# Substitutions in a minibinder against ferrous ion uptake protein A

The target was ferrous ion uptake protein A from Bacillota.

Target sequence: MTLAQATRGQRLLIAAIPDAAIRAQAIRFGIAEGAEVECYEKLPAGPIVIGRGKQEIAIGRRLAENIEVKPA

Starting binder sequence: SRERRREVIAFLRRLLELYEEDPRGVNFLAPSTKDYVDDFIEVFKEDPEVKAYLEKVKKESGKISAPELWEKLLKFLENN

The two are predicted to dock like this:
Amino acid sequence: MTLAQATRGQRLLIAAIPDAAIRAQAIRFGIAEGAEVECYEKLPAGPIVIGRGKQEIAIGRRLAENIEVKPA
Amino acid sequence: SRERRREVIAFLRRLLELYEEDPRGVNFLAPSTKDYVDDFIEVFKEDPEVKAYLEKVKKESGKISAPELWEKLLKFLENN
Repeated sequence: MTLAQATRGQRLLIAAIPDAAIRAQAIRFGIAEGAEVECYEKLPAGPIVIGRGKQEIAIGRRLAENIEVKPA
Repeated sequence: SRERRREVIAFLRRLLELYEEDPRGVNFLAPSTKDYVDDFIEVFKEDPEVKAYLEKVKKESGKISAPELWEKLLKFLENN
């Protein structure tokens, strides 16, 4: 599944980020393969807010659709 | 629709609360502010009034930050 398909409250593991440009951006915020995140908020068809430790990260829909996840 | 506007108002208020509480603890990840505007245009595809406003904001999106976009949209939705 993709990060864009997550539901609020779901804990997820980053499984893959196939696009190298997206992967490079995500790594700057600690979003890499094997990282655990939680979906804090989402807007259907819109942005998603995830938590990682003490950080909240608002992610645009397009980027979230290119981040593969699996249940934690 | 009024239901969709209320959903987005709640979402934006929540996000802006997090940002005001700890600006360094909230990061905005998108290629540009234009991409966030495009996201909201899709969210409001069935609401011509909000969609028209967002198209106007899109012309400014290279000049404003993501939090500024979210504040602008929130105020528009609250007043219309």

All structures and effects on binding described here were computed rather than measured, with each outcome reflecting how a structure prediction model judged the interface.

## Trial 1: G25A

The binder's G25, in the loop before its strand, made a backbone hydrogen bond with target E56. With alanine there, the design came out about level in the prediction, and the starting design remained the parent sequence.

A25 lay against target F29 and I57 and bonded to the backbone of target A58, while binder L29 lost its backbone bonds to target A58 and G60. The gains and losses may have offset each other.

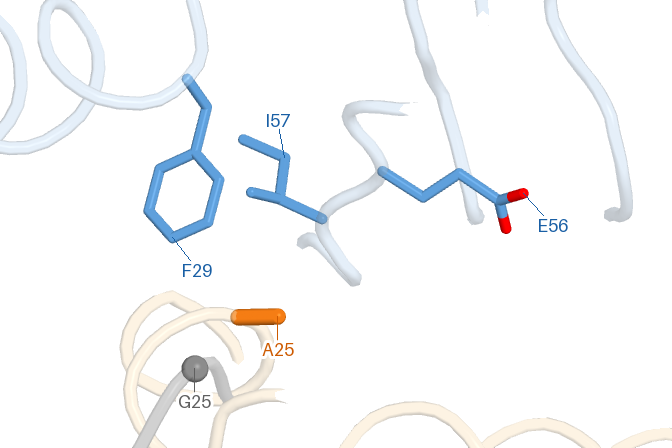
G25A near target F29, E56 and I57, with the old binder laid onto the new pose, the old side chain in gray, the new one in orange and target residues in blue. Here and below, any dashes link polar atoms that lie close in one sampled model; the description keeps to bonds found in a majority of the models.

## Trial 2: N27V

On the binder's strand, N27 touched target F29 and paired with the backbone of target E56 and A58. Valine came out behind the parent sequence in the prediction and was dropped.

The variant could not be placed reliably on the target. Valine generally suits strands, but this site may prefer a polar side chain, or one that does not branch next to the backbone.

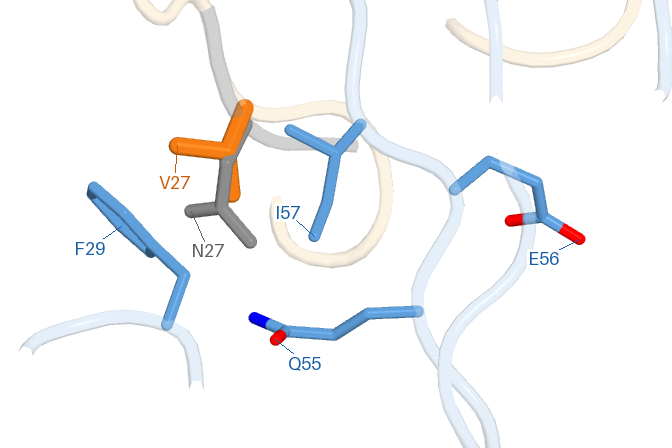
N27V with target F29, Q55, E56 and I57.

## Trial 3: D39Q

Glutamine replaced D39, a residue in the binder's second helix that rested against target P47 and R61 and hydrogen-bonded to the latter's backbone. The prediction put this substitution behind the parent sequence.

No dependable binding arrangement emerged. Aspartate's short, charged side chain is a good acceptor for backbone amides, and the longer, neutral glutamine may have filled that role poorly.

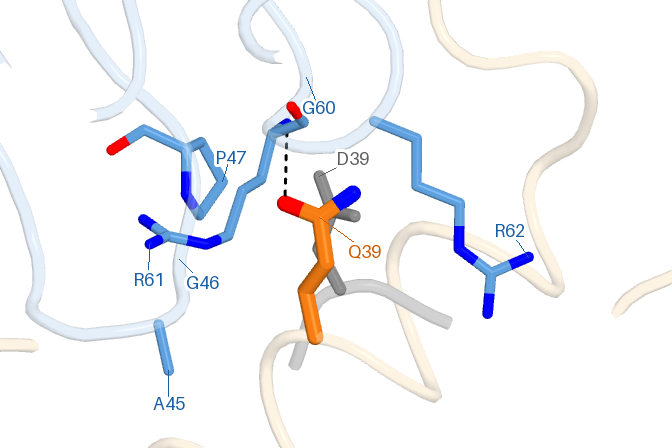
D39Q with target A45, G46, P47, G60, R61 and R62.

## Trial 4: L29E

L29, on the binder's strand, sat among target Q25, F29, I59 and L63 and formed backbone bonds with target A58 and G60. Changing it to glutamate left the design behind the parent sequence in the prediction.

E29 retained only the contact with target Q25, and binder F28 and P31 also lost their packing. A charge was probably costly to bury in this largely hydrophobic patch.

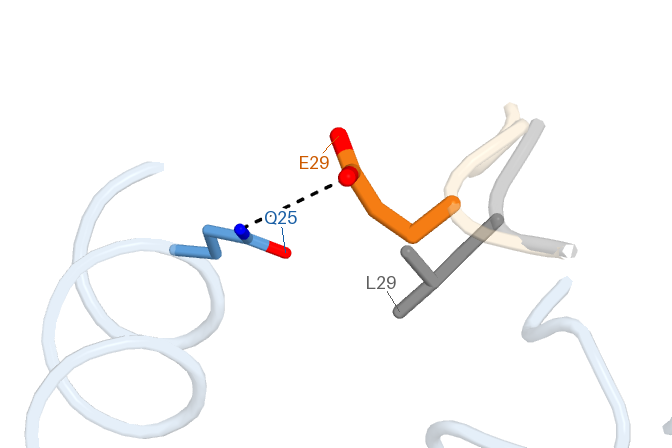
L29E beside target Q25, with the old binder laid onto the new pose.

## Trial 5: Y53F

This substitution removed the hydroxyl from Y53, which lay in the binder's third helix without any consistent target contact. The variant came out behind in the prediction and was set aside.

Its position on the target was uncertain, and the contacts did not explain the result. An effect on the binder's own fold was one possibility.

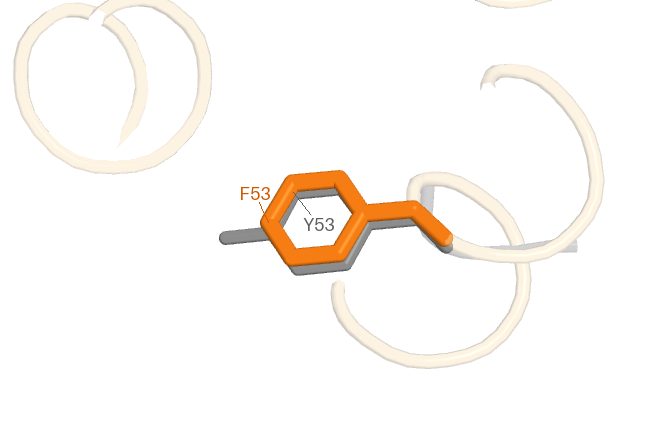
Y53F, with no target residue near enough to be drawn.

## Trial 6: D39Y

Binder D39, which touched target P47 and bonded to the backbone of target R61, was next changed to tyrosine. In the prediction, this design fell far behind the parent sequence.

Modelling gave no trustworthy complex. Like glutamine, tyrosine removed a compact carboxylate, and its ring may also have been too bulky for the site.

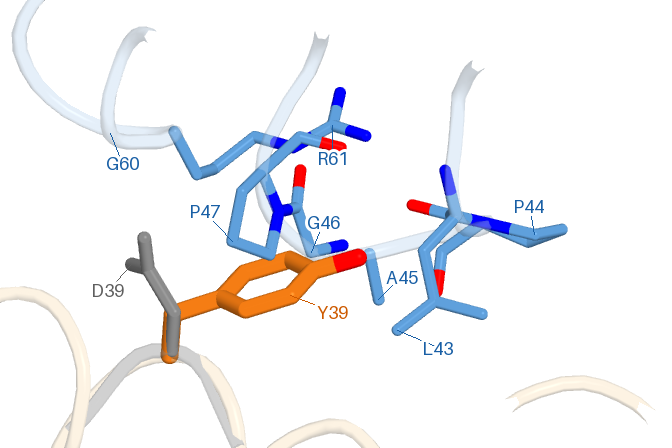
D39Y laid onto the earlier design's pose, near target residues including A45, P47, G60 and R61.

## Trial 7: A30Y

A30, in the loop after the binder's strand, only grazed target Q25, G60 and L63. Tyrosine came out roughly even in the prediction, so the parent sequence stayed unchanged.

Y30 settled against target I59 and G60, but binder Y36 lost its contacts with target P47, A58 and G60. The two rings may have competed for the same surface, leaving no net benefit.

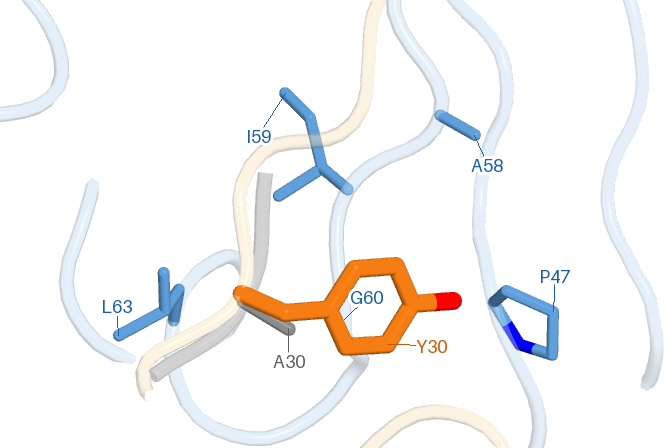
A30Y with target P47, A58, I59, G60 and L63.

## Trial 8: Y36F

In the binder's second helix, Y36 leaned on target P47 and G60 and hydrogen-bonded to the backbone of target A58. Phenylalanine came out far ahead in the prediction, and the Y36F design became the parent sequence.

F36 gave up the hydrogen bond but fitted against target P47, A58, I59 and G60. Elsewhere, binder L15 reached target V49, and binder R24 and N27 formed hydrogen bonds with target Q55. A buried hydroxyl must repay the cost of leaving water, and removing this one plausibly let the ring and its neighbors seat more closely.

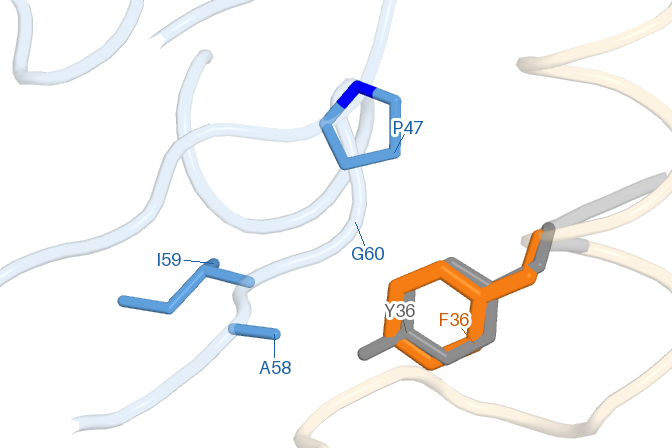
Y36F with target P47, A58, I59 and G60.

## Trial 9: L29V

In the new parent sequence, binder L29 contacted target Q25, A26, F29, I59 and L63. Shortening it to valine put the design far behind in the prediction.

V29 kept the strand's backbone bonds and touched target F29, I57 and L63, but no longer reached target Q25, A26 or I59. Together with L29E, this suggested that the pocket needed leucine's reach as well as its hydrophobicity.

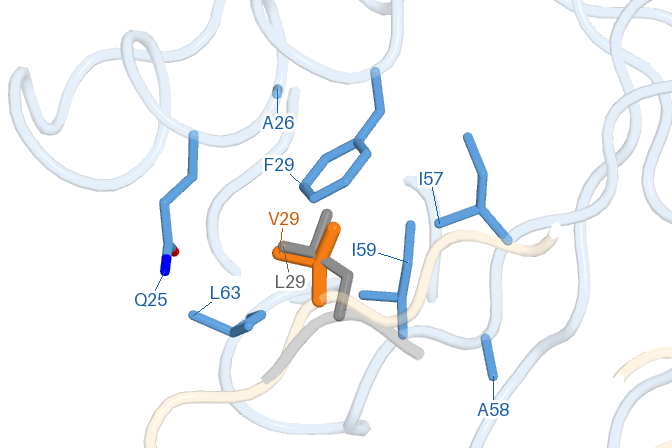
L29V among target residues including Q25, A26, F29, I57, I59 and L63.

## Trial 10: D38N

D38, in the binder's second helix, had no lasting contact with the target. Its neutral counterpart, asparagine, came out far behind the parent sequence in the prediction.

The binder had no well-defined placement, so direct contacts offered no explanation. The lost negative charge may have complemented nearby target R62.

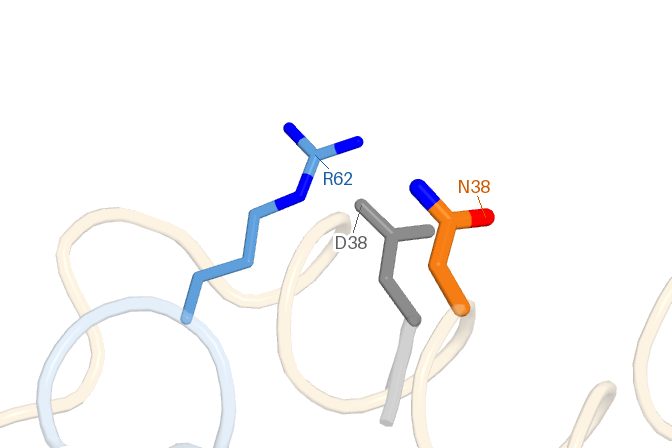
D38N with target R62.

## Trial 11: N27Q

Binder N27 now hydrogen-bonded to target Q55, besides touching target F29 and pairing with the target's strand. Lengthening it to glutamine gave a near tie in the prediction, and the parent sequence was retained.

Q27 preserved the backbone pairing and lay against target F29 and I57, without the bond to target Q55. Given the earlier valine result, the site seemed to favor an amide side chain while tolerating either length.

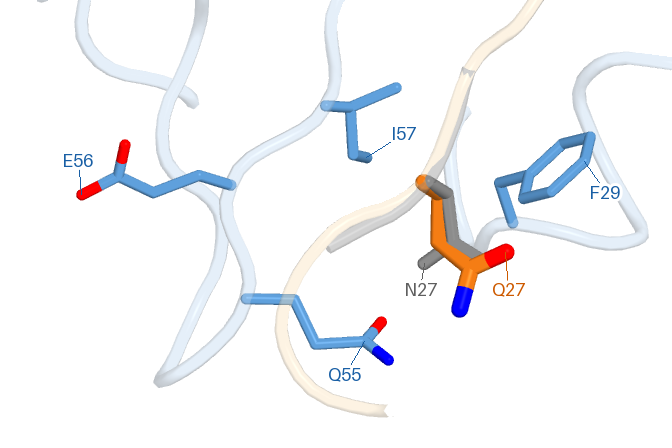
N27Q with target F29, Q55, E56 and I57.

## Trial 12: R24L

Leucine replaced binder R24, a loop residue whose backbone hydrogen-bonded to target Q55. The prediction placed the variant far behind the parent sequence.

L24 made no persistent target contact. Binder E7 and V43 also came away from target L43, as did binder L15 from target V49. A hydrophobic residue in this loop may have shifted how the whole binder sat.

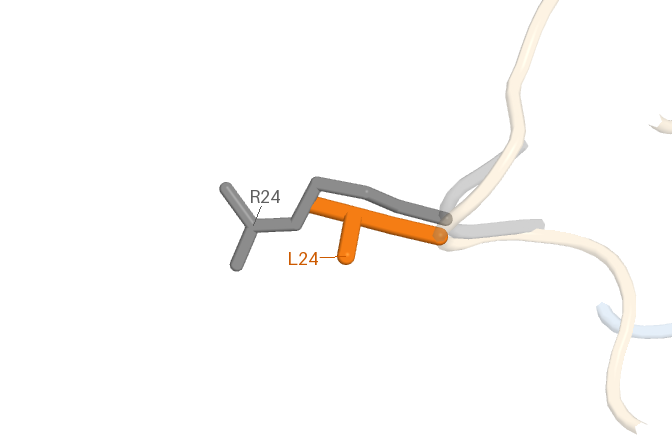
R24L, with no target residue close enough to appear.

## Trial 13: V8E

V8, in the binder's first helix, rested on target L43. With glutamate in its place, the design came out far behind the parent sequence in the prediction.

E8 scarcely reached target L43, and binder R14 lost its salt bridge to target E41. A carboxylate is a poor partner for leucine, and the mismatch probably disturbed neighboring contacts along the helix.

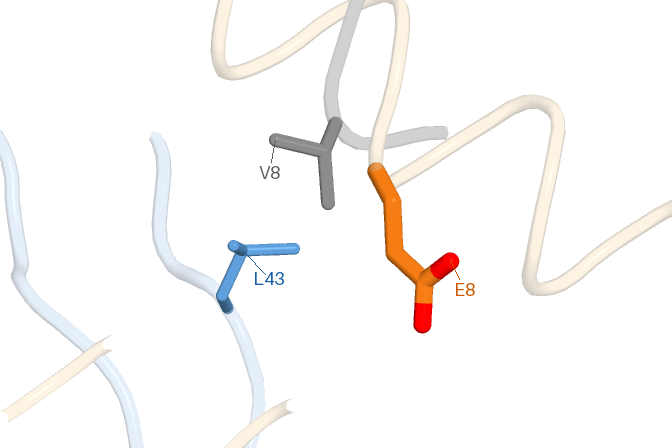
V8E with target L43.

## Trial 14: P31I

Binder P31 touched target L63 from the loop following the strand. Isoleucine at this position finished far behind the parent sequence in the prediction.

I31 contacted both F29 and L63 of the target, but binder R24 and G25 lost their hydrogen bonds to the target, and binder N27 left target F29. Proline's rigidity may have helped align the whole strand segment.

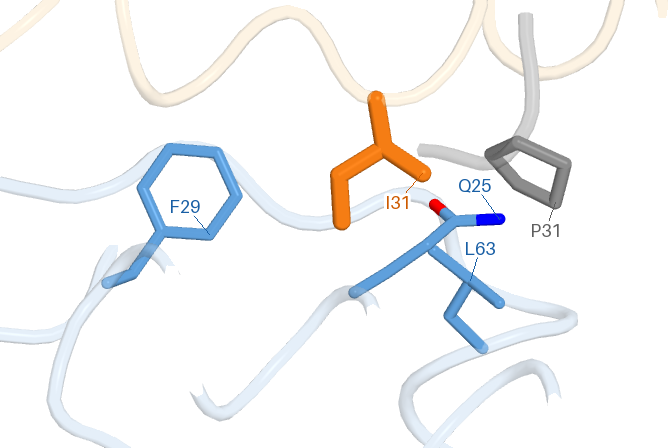
P31I near target Q25, F29 and L63, with the old binder laid onto the new pose.

## Trial 15: L18F

L18, in the binder's first helix, lay against target E56. Enlarging it to phenylalanine sent the design far behind the parent sequence in the prediction.

F18 still touched target E56, but the bonds from binder R24 and N27 to target Q55 disappeared. The ring found no new partner and may have pushed the adjacent loop out of position.

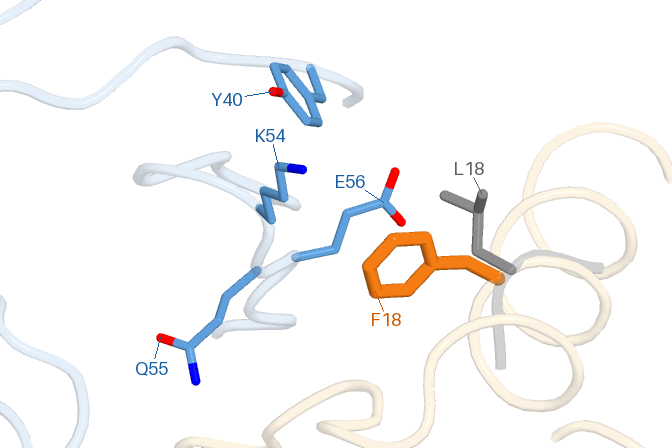
L18F with target Y40, K54, Q55 and E56.

## Trial 16: G25A

Alanine again replaced binder G25, this time alongside F36, with the glycine still bonded to the backbone of target E56. The design came out ahead in the prediction, making Y36F+G25A the parent sequence.

A25 kept that backbone bond, unlike in the first trial. Binder E42 gained contact with target A45, while binder F11 left target P47 and binder V43 left target L43. These shifts did not clearly explain the gain. Alanine is less flexible than glycine and may have steadied a loop conformation that was useful once F36 was present.

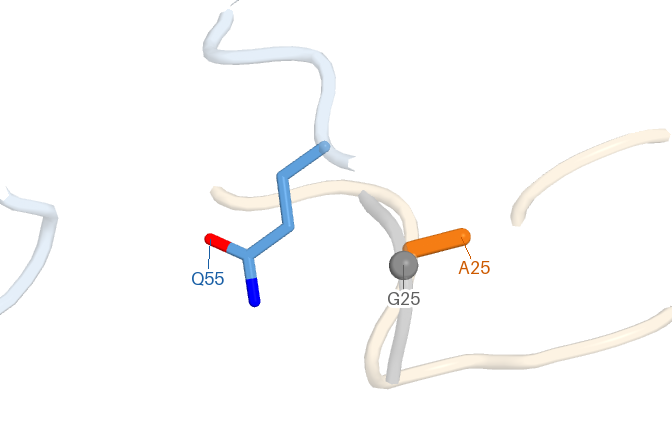
G25A with target Q55.

## Trial 17: V26Y

V26, on the binder's strand, only brushed target E56. Tyrosine came out far behind the parent sequence in the prediction.

Y26 made fuller contact with target E56 and nothing else changed at the interface, leaving the result unexplained. Valine may have been better at supporting the binder's own strand.

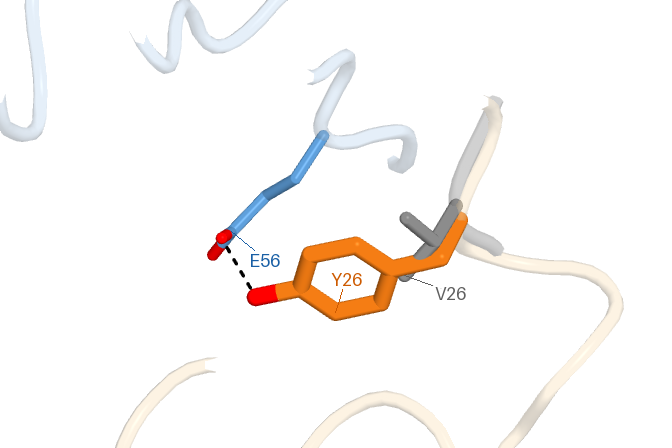
V26Y with target E56.

## Trial 18: E7A

In the binder's first helix, E7 lay against target L43. Trimming it to alanine left the variant far behind the parent sequence in the prediction.

A7 had no regular target contact. Binder R14 also stopped packing against target E41, and binder R24 lost its bond to target Q55. Glutamate's carbon chain may have helped cover the target's leucine and position the helix.

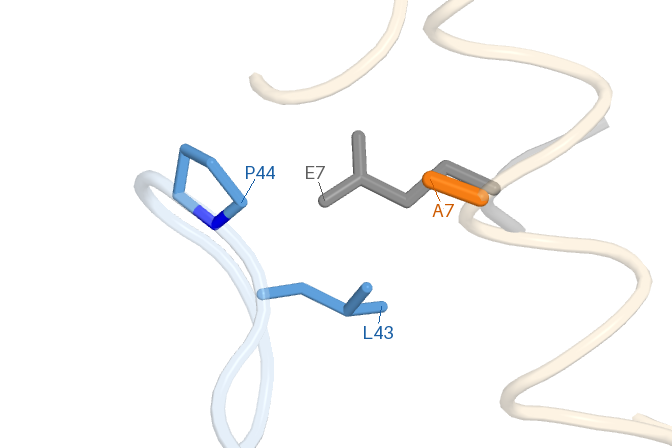
E7A with target L43 and P44.

## Trial 19: A25E

Binder A25, bonded through its backbone to target E56, was changed to glutamate. The two designs came out about level in the prediction, and the substitution was not carried forward.

E25 maintained the backbone bond. Binder F11, F36 and D39 gained contacts with target P47, A58 and G46, respectively, while the hydrogen bonds to target Q55 were lost. With F36 present, having a side chain at binder position 25 may have mattered more than its identity.

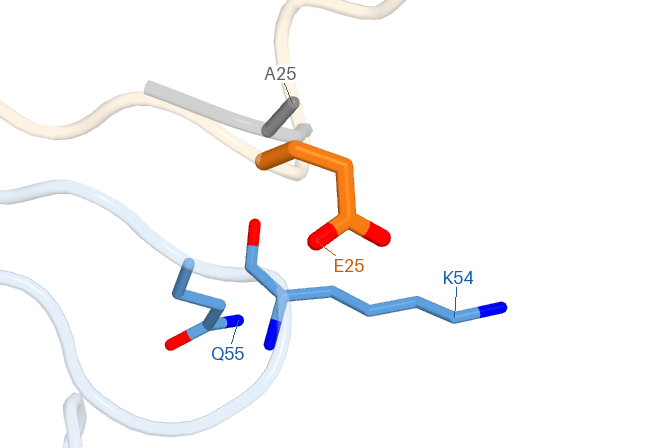
A25E with target K54 and Q55.

## The design with Y36F+G25A

The best design overall carried Y36F+G25A. It came out far ahead of the starting design in the prediction, and its interface was modelled with confidence.

Final binder sequence: SRERRREVIAFLRRLLELYEEDPRAVNFLAPSTKDFVDDFIEVFKEDPEVKAYLEKVKKESGKISAPELWEKLLKFLENN

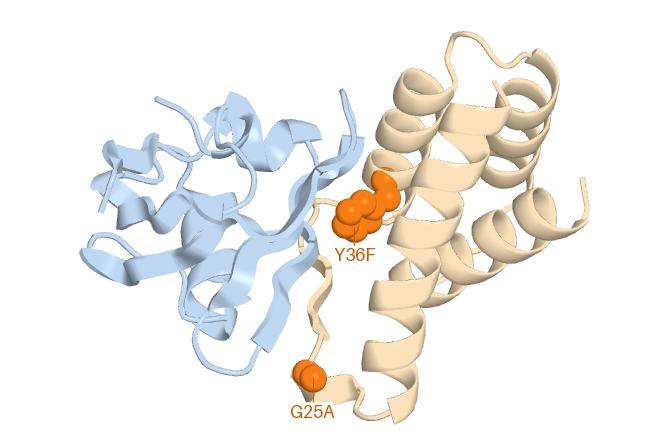
The whole final complex, with the target in pale blue, the binder in pale orange and the side chains from Y36F+G25A as orange spheres.

## What this target wants from a binder

The predictions favored a binder whose residues 25, 27 and 29 paired with the backbone of target E56, A58 and G60, supported by closely fitted hydrophobic side chains. Leucine suited binder position 29, facing target A26, F29 and I59. Phenylalanine at binder position 36, against target P47, I59 and G60, gave the largest predicted gain. With it in place, alanine or glutamate served at position 25, and either asparagine or glutamine at 27.

A second patch, target L43, P47 and V49, was covered by binder E7, V8, F11, L15 and F40. Nearby, binder R14 formed salt bridges with target E41 and E56, and the short acid D39 bonded to the backbone of target R61. Of these binder positions, only 7, 8 and 39 were varied, and each did best with its original residue.

On the binder, the predictions disfavored negative charge at 8 or 29, shorter side chains at 7 or 29, valine at 27, and aromatic rings at 18, 26 or 39. They also favored keeping R24, P31, D38 and Y53, even though the last two made no consistent contact with the target.